# A nanobody interface with a UPF0033 domain

The target is a small UPF0033 domain-containing protein from Pseudomonadota.

Target sequence: MSDNEQDISVIGSSCPVPLIKLSQAVAEMAQGETLTITGDDPIFEVGVRDFCEANGHEILDVKVHAGGRIEIHIKV

Starting nanobody, numbered sequentially along its chain: QVQLVESGGGLVQAGGSLRLSCAASGSIASIFFEGWYRQAPGKERELVAAIFIHRGTTYYADSVKGRFTISRDNAKNTVYLQMNSLKPEDTAVYYCAAFNLGILEQYWGQGTQVTVSS

Structure prediction before any mutation:
């Protein structure tokens, strides 16, 4: 468990690519591990929130940045 | 496999309304979201509206907010796009799309033409 905190950027990617990347990252993680994912797709935050609710992951923090970038911190 | 069949397109005067339907069949249990895209001549395909199946959360492009409404009839496995106050710039081929997150596959319908005359 040497790297149980991941930081993933999907800036410049549109649906479904951000959710594909999130799903693939989560599949390699144990319960209780965290990751941060950042994107700027118009449906990025909505999609990530729906993914987390559907799979029982917790959103720990959401940071809104300039240029439509949204950073989401997730506990698996 | 998922099959998507669009209907409801046509010719309409500016200010008019149309309702597009997208009937889904096949292995639909793992569909994560459904959406309507459009492509006008000489332009890139763009997302117009989407609905996320788990929460029912909706998205609309700025160009259609307040005029278009996406909804889903779960009993019929059908997604609708109600298009009101249509403008000539809404003229495009409209495509229904669905994304299956379990197998990471996106499906497209054949498209339905919407033409808005002035």
């Amino acid at each position: 468990m040497s790297d149980n905190e991941q930081d993933i950027s999907v800036i410049g990617s549109s649906c479904p690519v951000p959710l594909i990347k999130l799903s693939q990252a989560v599949a390699e993680m144990a319960q209780g591990e965290t990751l941060t994912i950042t994107g700027d797709d118009p449906i990025f935050e909505v999609g990530v929130r729906d993914f987390c609710e559907a799979n029982g992951h917790e959103i720990l923090d959401v940071k809104v940045h300039a240029g439509g970038r949204i950073e989401i911190h997730i506990k698996v | 496999q998922v099959q998507l069949v669009e209907s409801g397109g046509g010719l309409v005067q500016a200010g008019g309304s149309l309702r597009l339907s997208c009937a889904a069949s096949g292995s639909i249990a793992s569909i994560f979201f459904e959406g309507w895209y459009r492509q006008a001549p000489g332009k890139e395909r763009e997302l117009v509206a989407a609905i996320f199946i788990h929460r029912g959360t909706t998205y609309y492009a700025d160009s259609v907010k307040g005029r278009f409404t996406i909804s889903r009839d779960n009993a019929k496995n059908t997604v609708y796009l109600q298009m009101n106050s249509l403008k000539p710039e809404d003229t495009a081929v409209y495509y229904c799309a669905a994304f299956n997150l379990g197998i990471l596959e996106q499906y497209w319908g054949q498209g339905t033409q919407v033409t808005v005359s002035s």

The site combines two stretches of the target. One carries Cys15, in a loop, and the helical Pro16, Leu19, Ile20, Ser23 and Gln24. The other runs from the loop residues Pro42 and Ile43 into a helix bearing Val46, Gly47, Arg49, Asp50, Phe51, Glu53 and Ala54.

All structures and binding effects here are computed, and none is measured. Every swap is made in the binder, on the running best, which is replaced only when a design improves on it.

## The acidic helix and its neighbors

Under E34D, T57R and Q106L, predicted binding is about the same. In CDR2, Arg57 keeps threonine's contact with target Val46 and adds salt bridges to target Asp50 and Glu53. Binder Arg55 meanwhile loses its packing against Asp50, so the arginines may compete for one acidic patch. Position 34 stays off the target, and CDR3 position 106 still meets target Pro16.

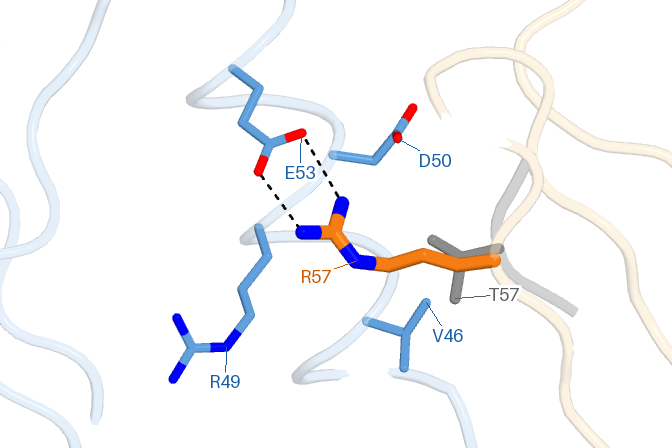
T57R beside target Val46, Arg49, Asp50 and Glu53, with the old side chain gray, the new one orange and target residues blue. These views use one predicted model apiece and draw its polar contacts as dashes; the text follows the consensus of the predictions, so the two can differ.

The modeled complex suggests that L101M, in CDR3, leaves binding essentially unchanged. The flexible methionine retains leucine's contact with target Phe51 and also reaches target Leu19, while binder Arg55 gains a salt bridge to target Asp50. These additions are not enough to displace the starting design.

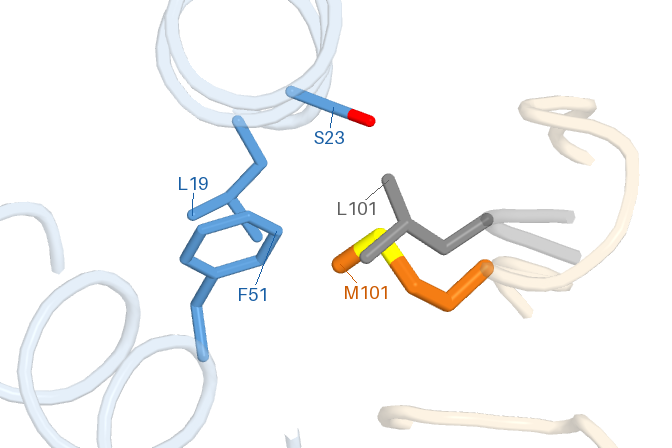
L101M with target Leu19, Ser23 and Phe51.

Owing to H54V, T57S and L101M, the complex is predicted to strengthen, and this design becomes the running best. In CDR2, Val54 lies against target Asp50 and Glu53, where histidine met Asp50 and Ala54, and Ser57 largely withdraws from target Val46. Binder Met101 and Phe33 both reach target Leu19, and binder Arg55 moves its salt bridge from Glu53 to Asp50. Since L101M alone was neutral, the smaller CDR2 side chains probably contribute, though their effects cannot be separated.

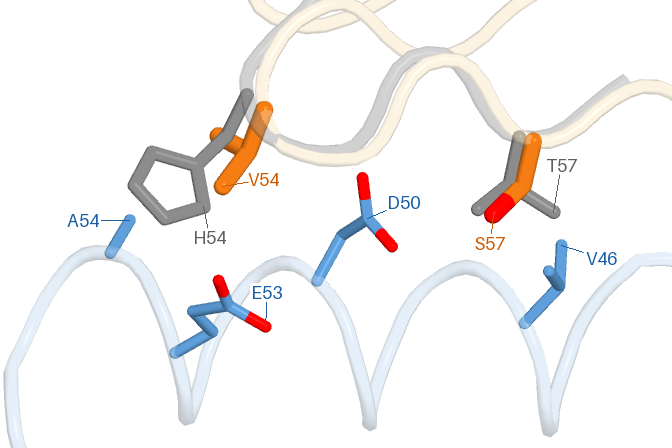
H54V and T57S with target Val46, Asp50, Glu53 and Ala54.

## The nonpolar surface from Cys15 to Ile43

Under Y59H, computed binding is little affected, and the swap is not kept. This CDR2 position rests against target Pro42 and Ile43 with either side chain, suggesting that a smaller flat ring can cover the same loop.

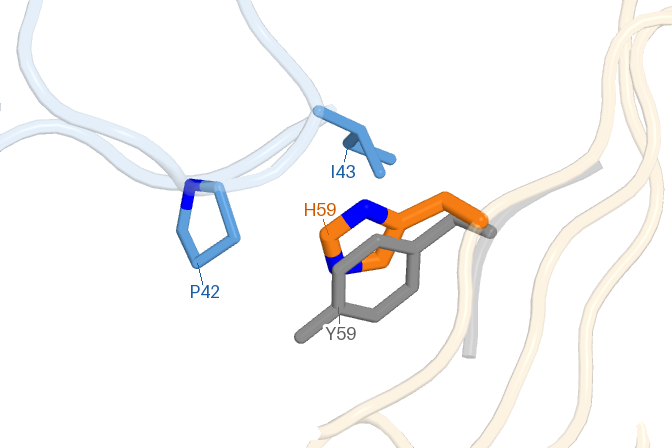
Y59H with target Pro42 and Ile43.

The modeled complex suggests that F33Y, in CDR1, tightens binding, and the swap is carried forward. Tyrosine keeps phenylalanine's contacts with target Cys15 and Leu19 and extends to target Ile43, while binder Phe32 gains target Gly47. The hydroxyl plausibly gives the ring enough reach to span both stretches of the site.

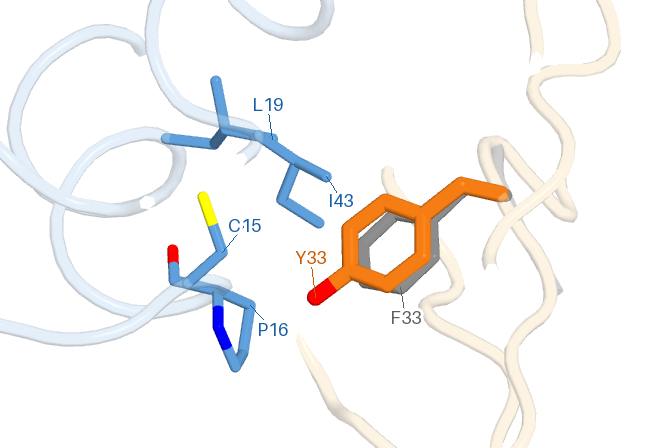
F33Y among target Cys15, Pro16, Leu19 and Ile43.

With I103V, the predicted complex holds much as before, and the running best stands. Neither side chain at this CDR3 position makes lasting contact with the target, so removing a methyl group presumably costs little.

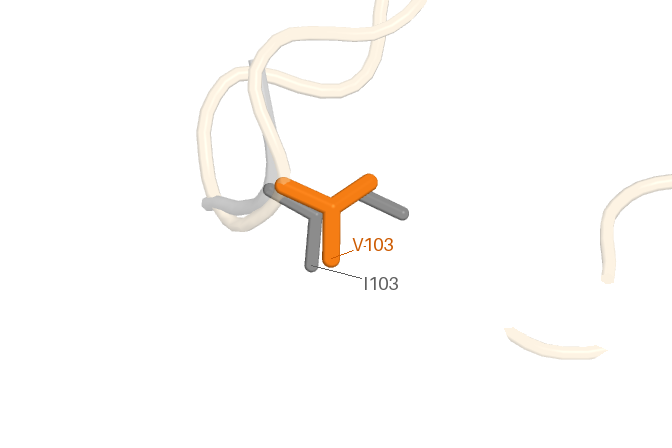
I103V, with no target residue near enough to be drawn.

Under Y59V, F99L and Q106A, predicted binding is far worse. Val59 gives up target Pro42 and sits against target Ile43 and Val46. In CDR3, Leu99 still meets target Pro16, Leu19 and Ile20, and Ala106 still meets Pro16. Binder Ser57 gains a hydrogen bond to target Asp50, but binder Phe32 leaves target Gly47 and binder Val54 leaves Asp50. Smaller side chains may fill the surface less completely, though no single swap can be blamed.

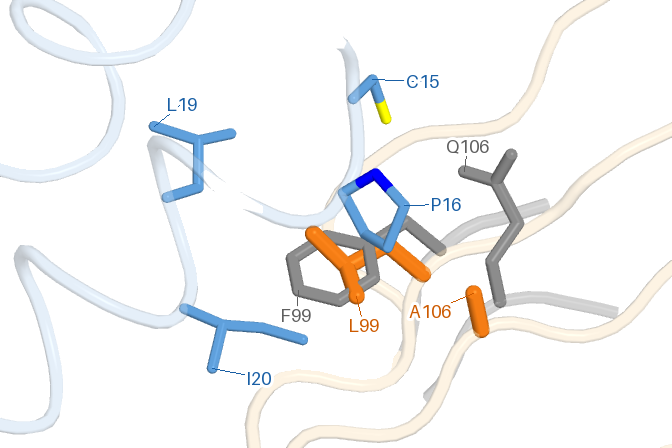
F99L and Q106A with target Cys15, Pro16, Leu19 and Ile20.

## The aromatic center and the CDR2 edge

The modeled complex suggests that Y33M, I53L and R55A loosen binding greatly. Met33 loses target Leu19, and Leu53, in CDR2, loses isoleucine's faint contact with target Asp50. Ala55 keeps the backbone hydrogen bond to Asp50 but cannot form the salt bridge or reach target Arg49. The binder shifts, pulling its Phe32 away from target Gly47, Asp50 and Phe51. Losing the ring, the charge or both could be responsible.

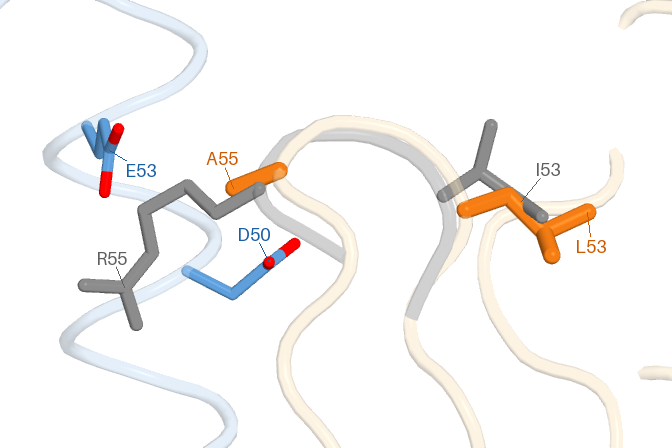
R55A and I53L near target Asp50 and Glu53, with the old binder laid onto the new pose.

Owing to Y33L, the predicted complex weakens sharply. Leucine only grazes target Cys15 and Ile43 and misses target Leu19. The binder again shifts, and its Phe32 loses the same partners. This isolated swap suggests that hydrophobicity is insufficient at position 33, where a long, flat side chain seems to seat the neighboring ring as well.

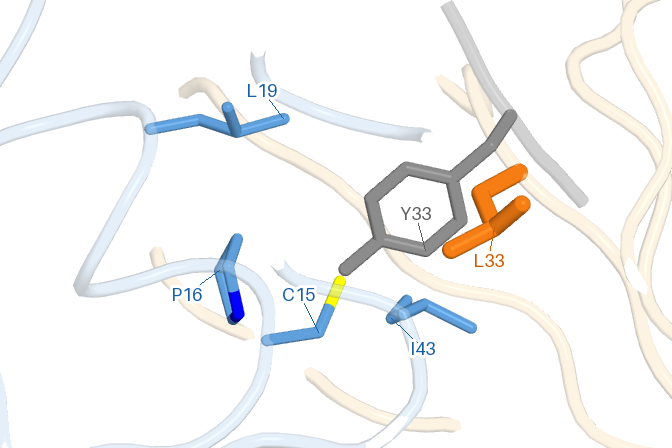
Y33L among target Cys15, Pro16, Leu19 and Ile43.

Under Y33H, S57F and L104V, predicted binding is far worse. No reliable placement of the binder emerges, so new contacts cannot be read. The swaps shorten the ring at 33, add bulk near target Val46 and Asp50, and trim the CDR3 leucine that covered target Ile20. Any of these might upset the fit.

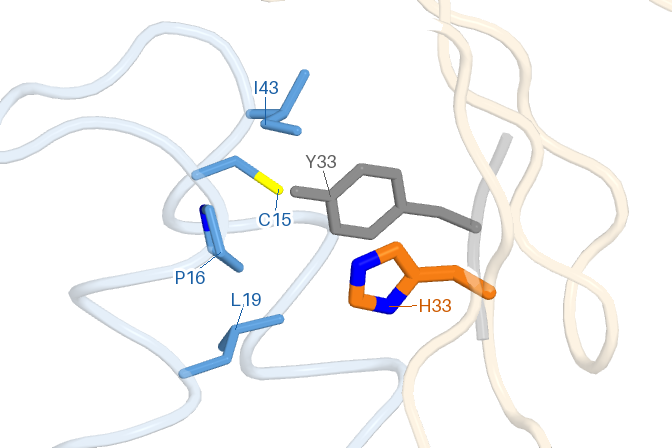
Y33H with target Cys15, Pro16, Leu19 and Ile43.

Modeling suggests that F52L with F99Y greatly loosens binding, again leaving the binder's position uncertain. In the running best, CDR2's Phe52 lies across target Ile43, Val46, Gly47 and Asp50, and binder Phe99 covers target Pro16, Leu19 and Ile20. Leucine may cover the flat patch around the glycine poorly, or the new hydroxyl may suit its nonpolar surroundings badly.

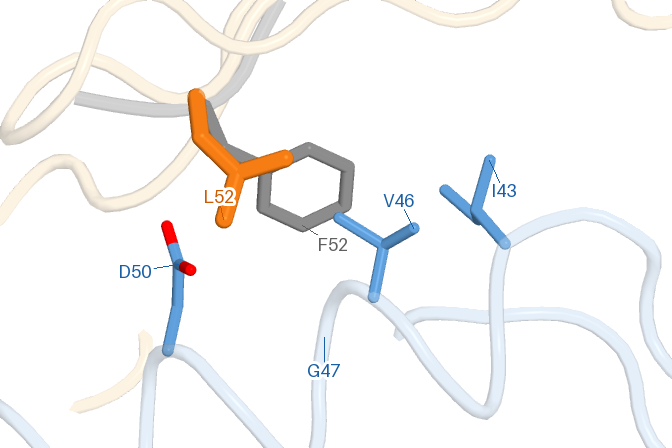
F52L with target Ile43, Val46, Gly47 and Asp50, the variant laid onto the earlier design's pose.

Owing to R55G and Y59E, the complex is expected to weaken. Gly55 preserves the backbone hydrogen bond to target Asp50 but loses arginine's salt bridge and its packing along target Arg49, Asp50 and Glu53. Glu59 retains target Ile43 but not Pro42. Together the swaps remove a positive charge and add a negative one near an acidic helix, which is probably unfavorable.

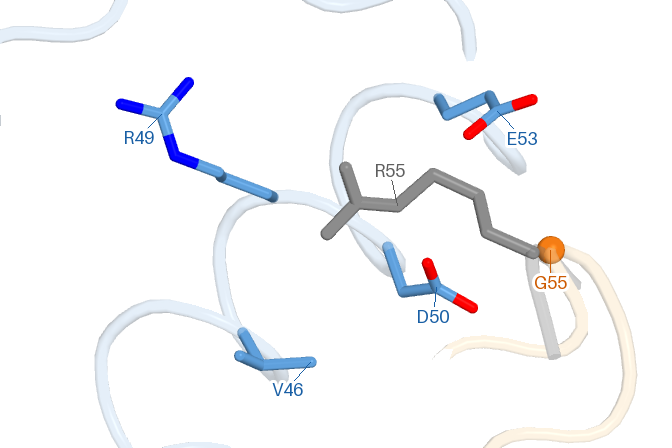
R55G with target Val46, Arg49, Asp50 and Glu53.

Under S30D and I53L, predicted binding is better, and both swaps enter the running best. CDR1 position 30 has no persistent target contact before or after, and Leu53 brushes target Asp50 as isoleucine did. The contacts do not explain the gain, although an effect on loop shape is possible.

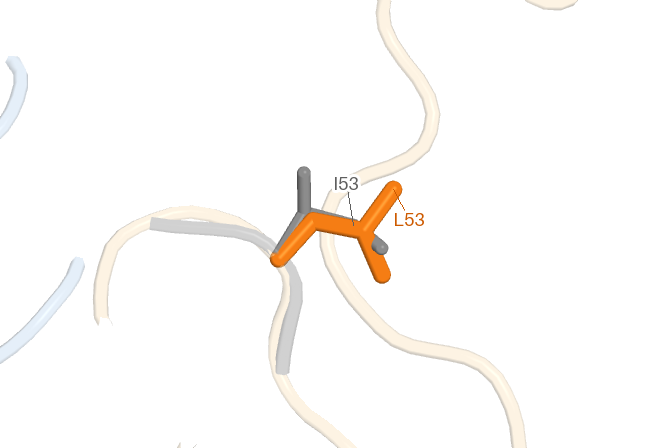
I53L, with no target residue within drawing range.

## The surface around Leu19 and Ile20

The modeled complex suggests that Y33F, F99I and L104I loosen binding substantially. Phe33 retains only target Ile43, and Ile99 only target Pro16. Ile104 spreads from target Ile20 to Leu19 and Phe51, yet binder Phe32 loses target Gly47 and Phe51, and binder Arg55 comes close to the like-charged target Arg49. The added contacts at 104 apparently cannot offset the poorer coverage elsewhere.

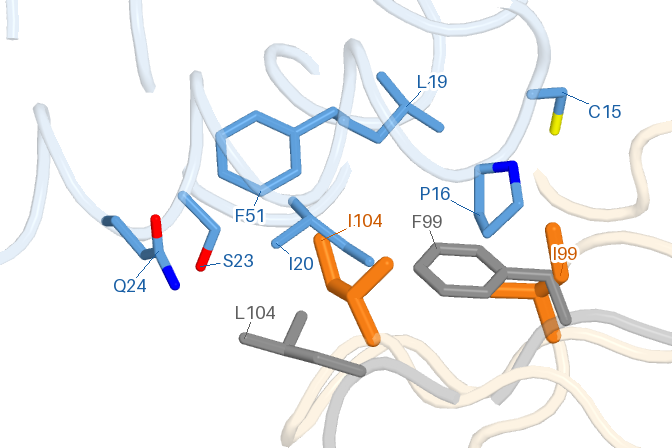
L104I and F99I with target Pro16, Leu19, Ile20 and Phe51 among the residues drawn.

Owing to F32H, in CDR1, the predicted complex weakens severely. Phenylalanine lay against target Leu19, Gly47, Asp50 and Phe51, whereas histidine merely skims Asp50 and Ala54. Binder Tyr33 also loses target Ile43, and binder Arg55 switches its salt bridge to target Glu53. A smaller, polar ring seems a poor match for this largely hydrophobic spot.

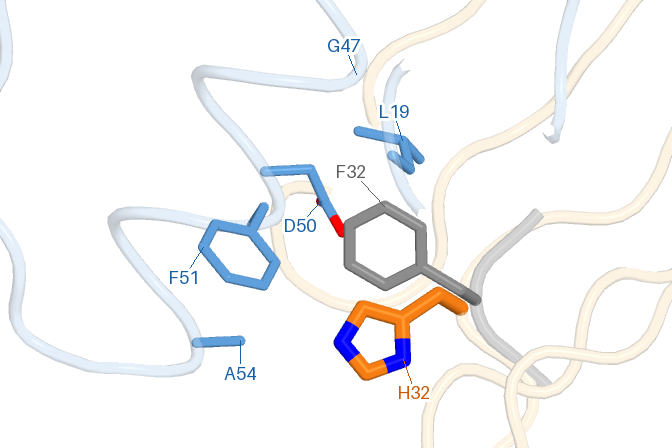
F32H with target Leu19, Gly47, Asp50, Phe51 and Ala54.

Under L104T, computed binding is far worse. The short, polar threonine loses leucine's contact with target Ile20. CDR3 appears to resettle, with binder Gly102 making a backbone hydrogen bond to target Ser23, while binder Tyr33 loses target Leu19 and Ile43. Leu104 may therefore help to position the whole interface.

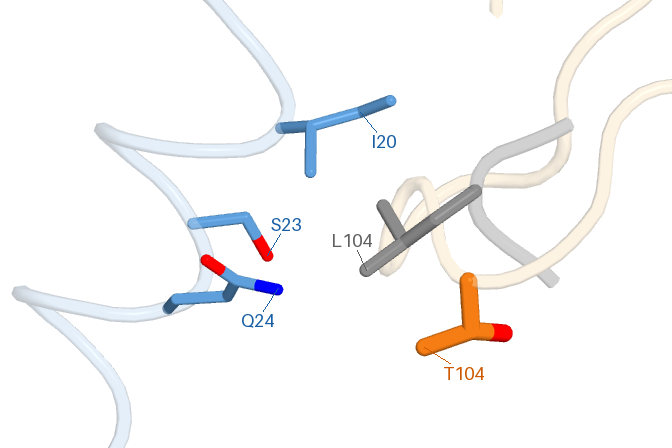
L104T with target Ile20, Ser23 and Gln24.

## What the target asks of a binder

The overall best design carries S30D, F33Y, I53L, H54V, T57S and L101M. Its interface is modeled with confidence, and its predicted binding is far better than that of the start.

Its sequence: QVQLVESGGGLVQAGGSLRLSCAASGSIADIFYEGWYRQAPGKERELVAAIFLVRGSTYYADSVKGRFTISRDNAKNTVYLQMNSLKPEDTAVYYCAAFNMGILEQYWGQGTQVTVSS

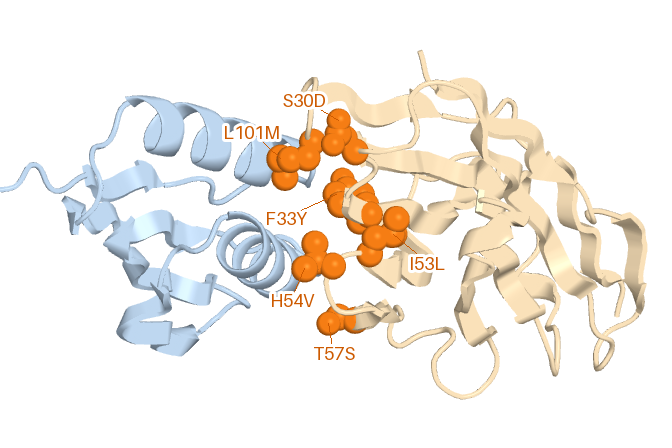
The whole final complex, with the target pale blue, the binder pale orange and side chains that differ from the start as orange spheres.

The predictions favor large rings and nonpolar side chains over the target's hydrophobic surface. The clearest cases, each tested alone, are binder Phe32 against target Leu19, Gly47 and Phe51, binder Tyr33 spanning target Cys15, Leu19 and Ile43, and binder Leu104 on target Ile20. Combined swaps also support keeping phenylalanine at binder positions 52 and 99, though less directly.

At the edges, they favor binder Arg55 paired with target Asp50, small side chains at binder 54 and 57, and a ring, either tyrosine or histidine, at binder 59 over target Pro42 and Ile43. Binder Asp30 and Leu53 are favored as a pair, while positions 101 and 103 tolerate conservative swaps.

Extra salt bridges from binder position 57 bring no predicted gain in the combination tried. The changes to avoid are those that shorten the side chain at 32, 33 or 104, particularly when the replacement is also polar.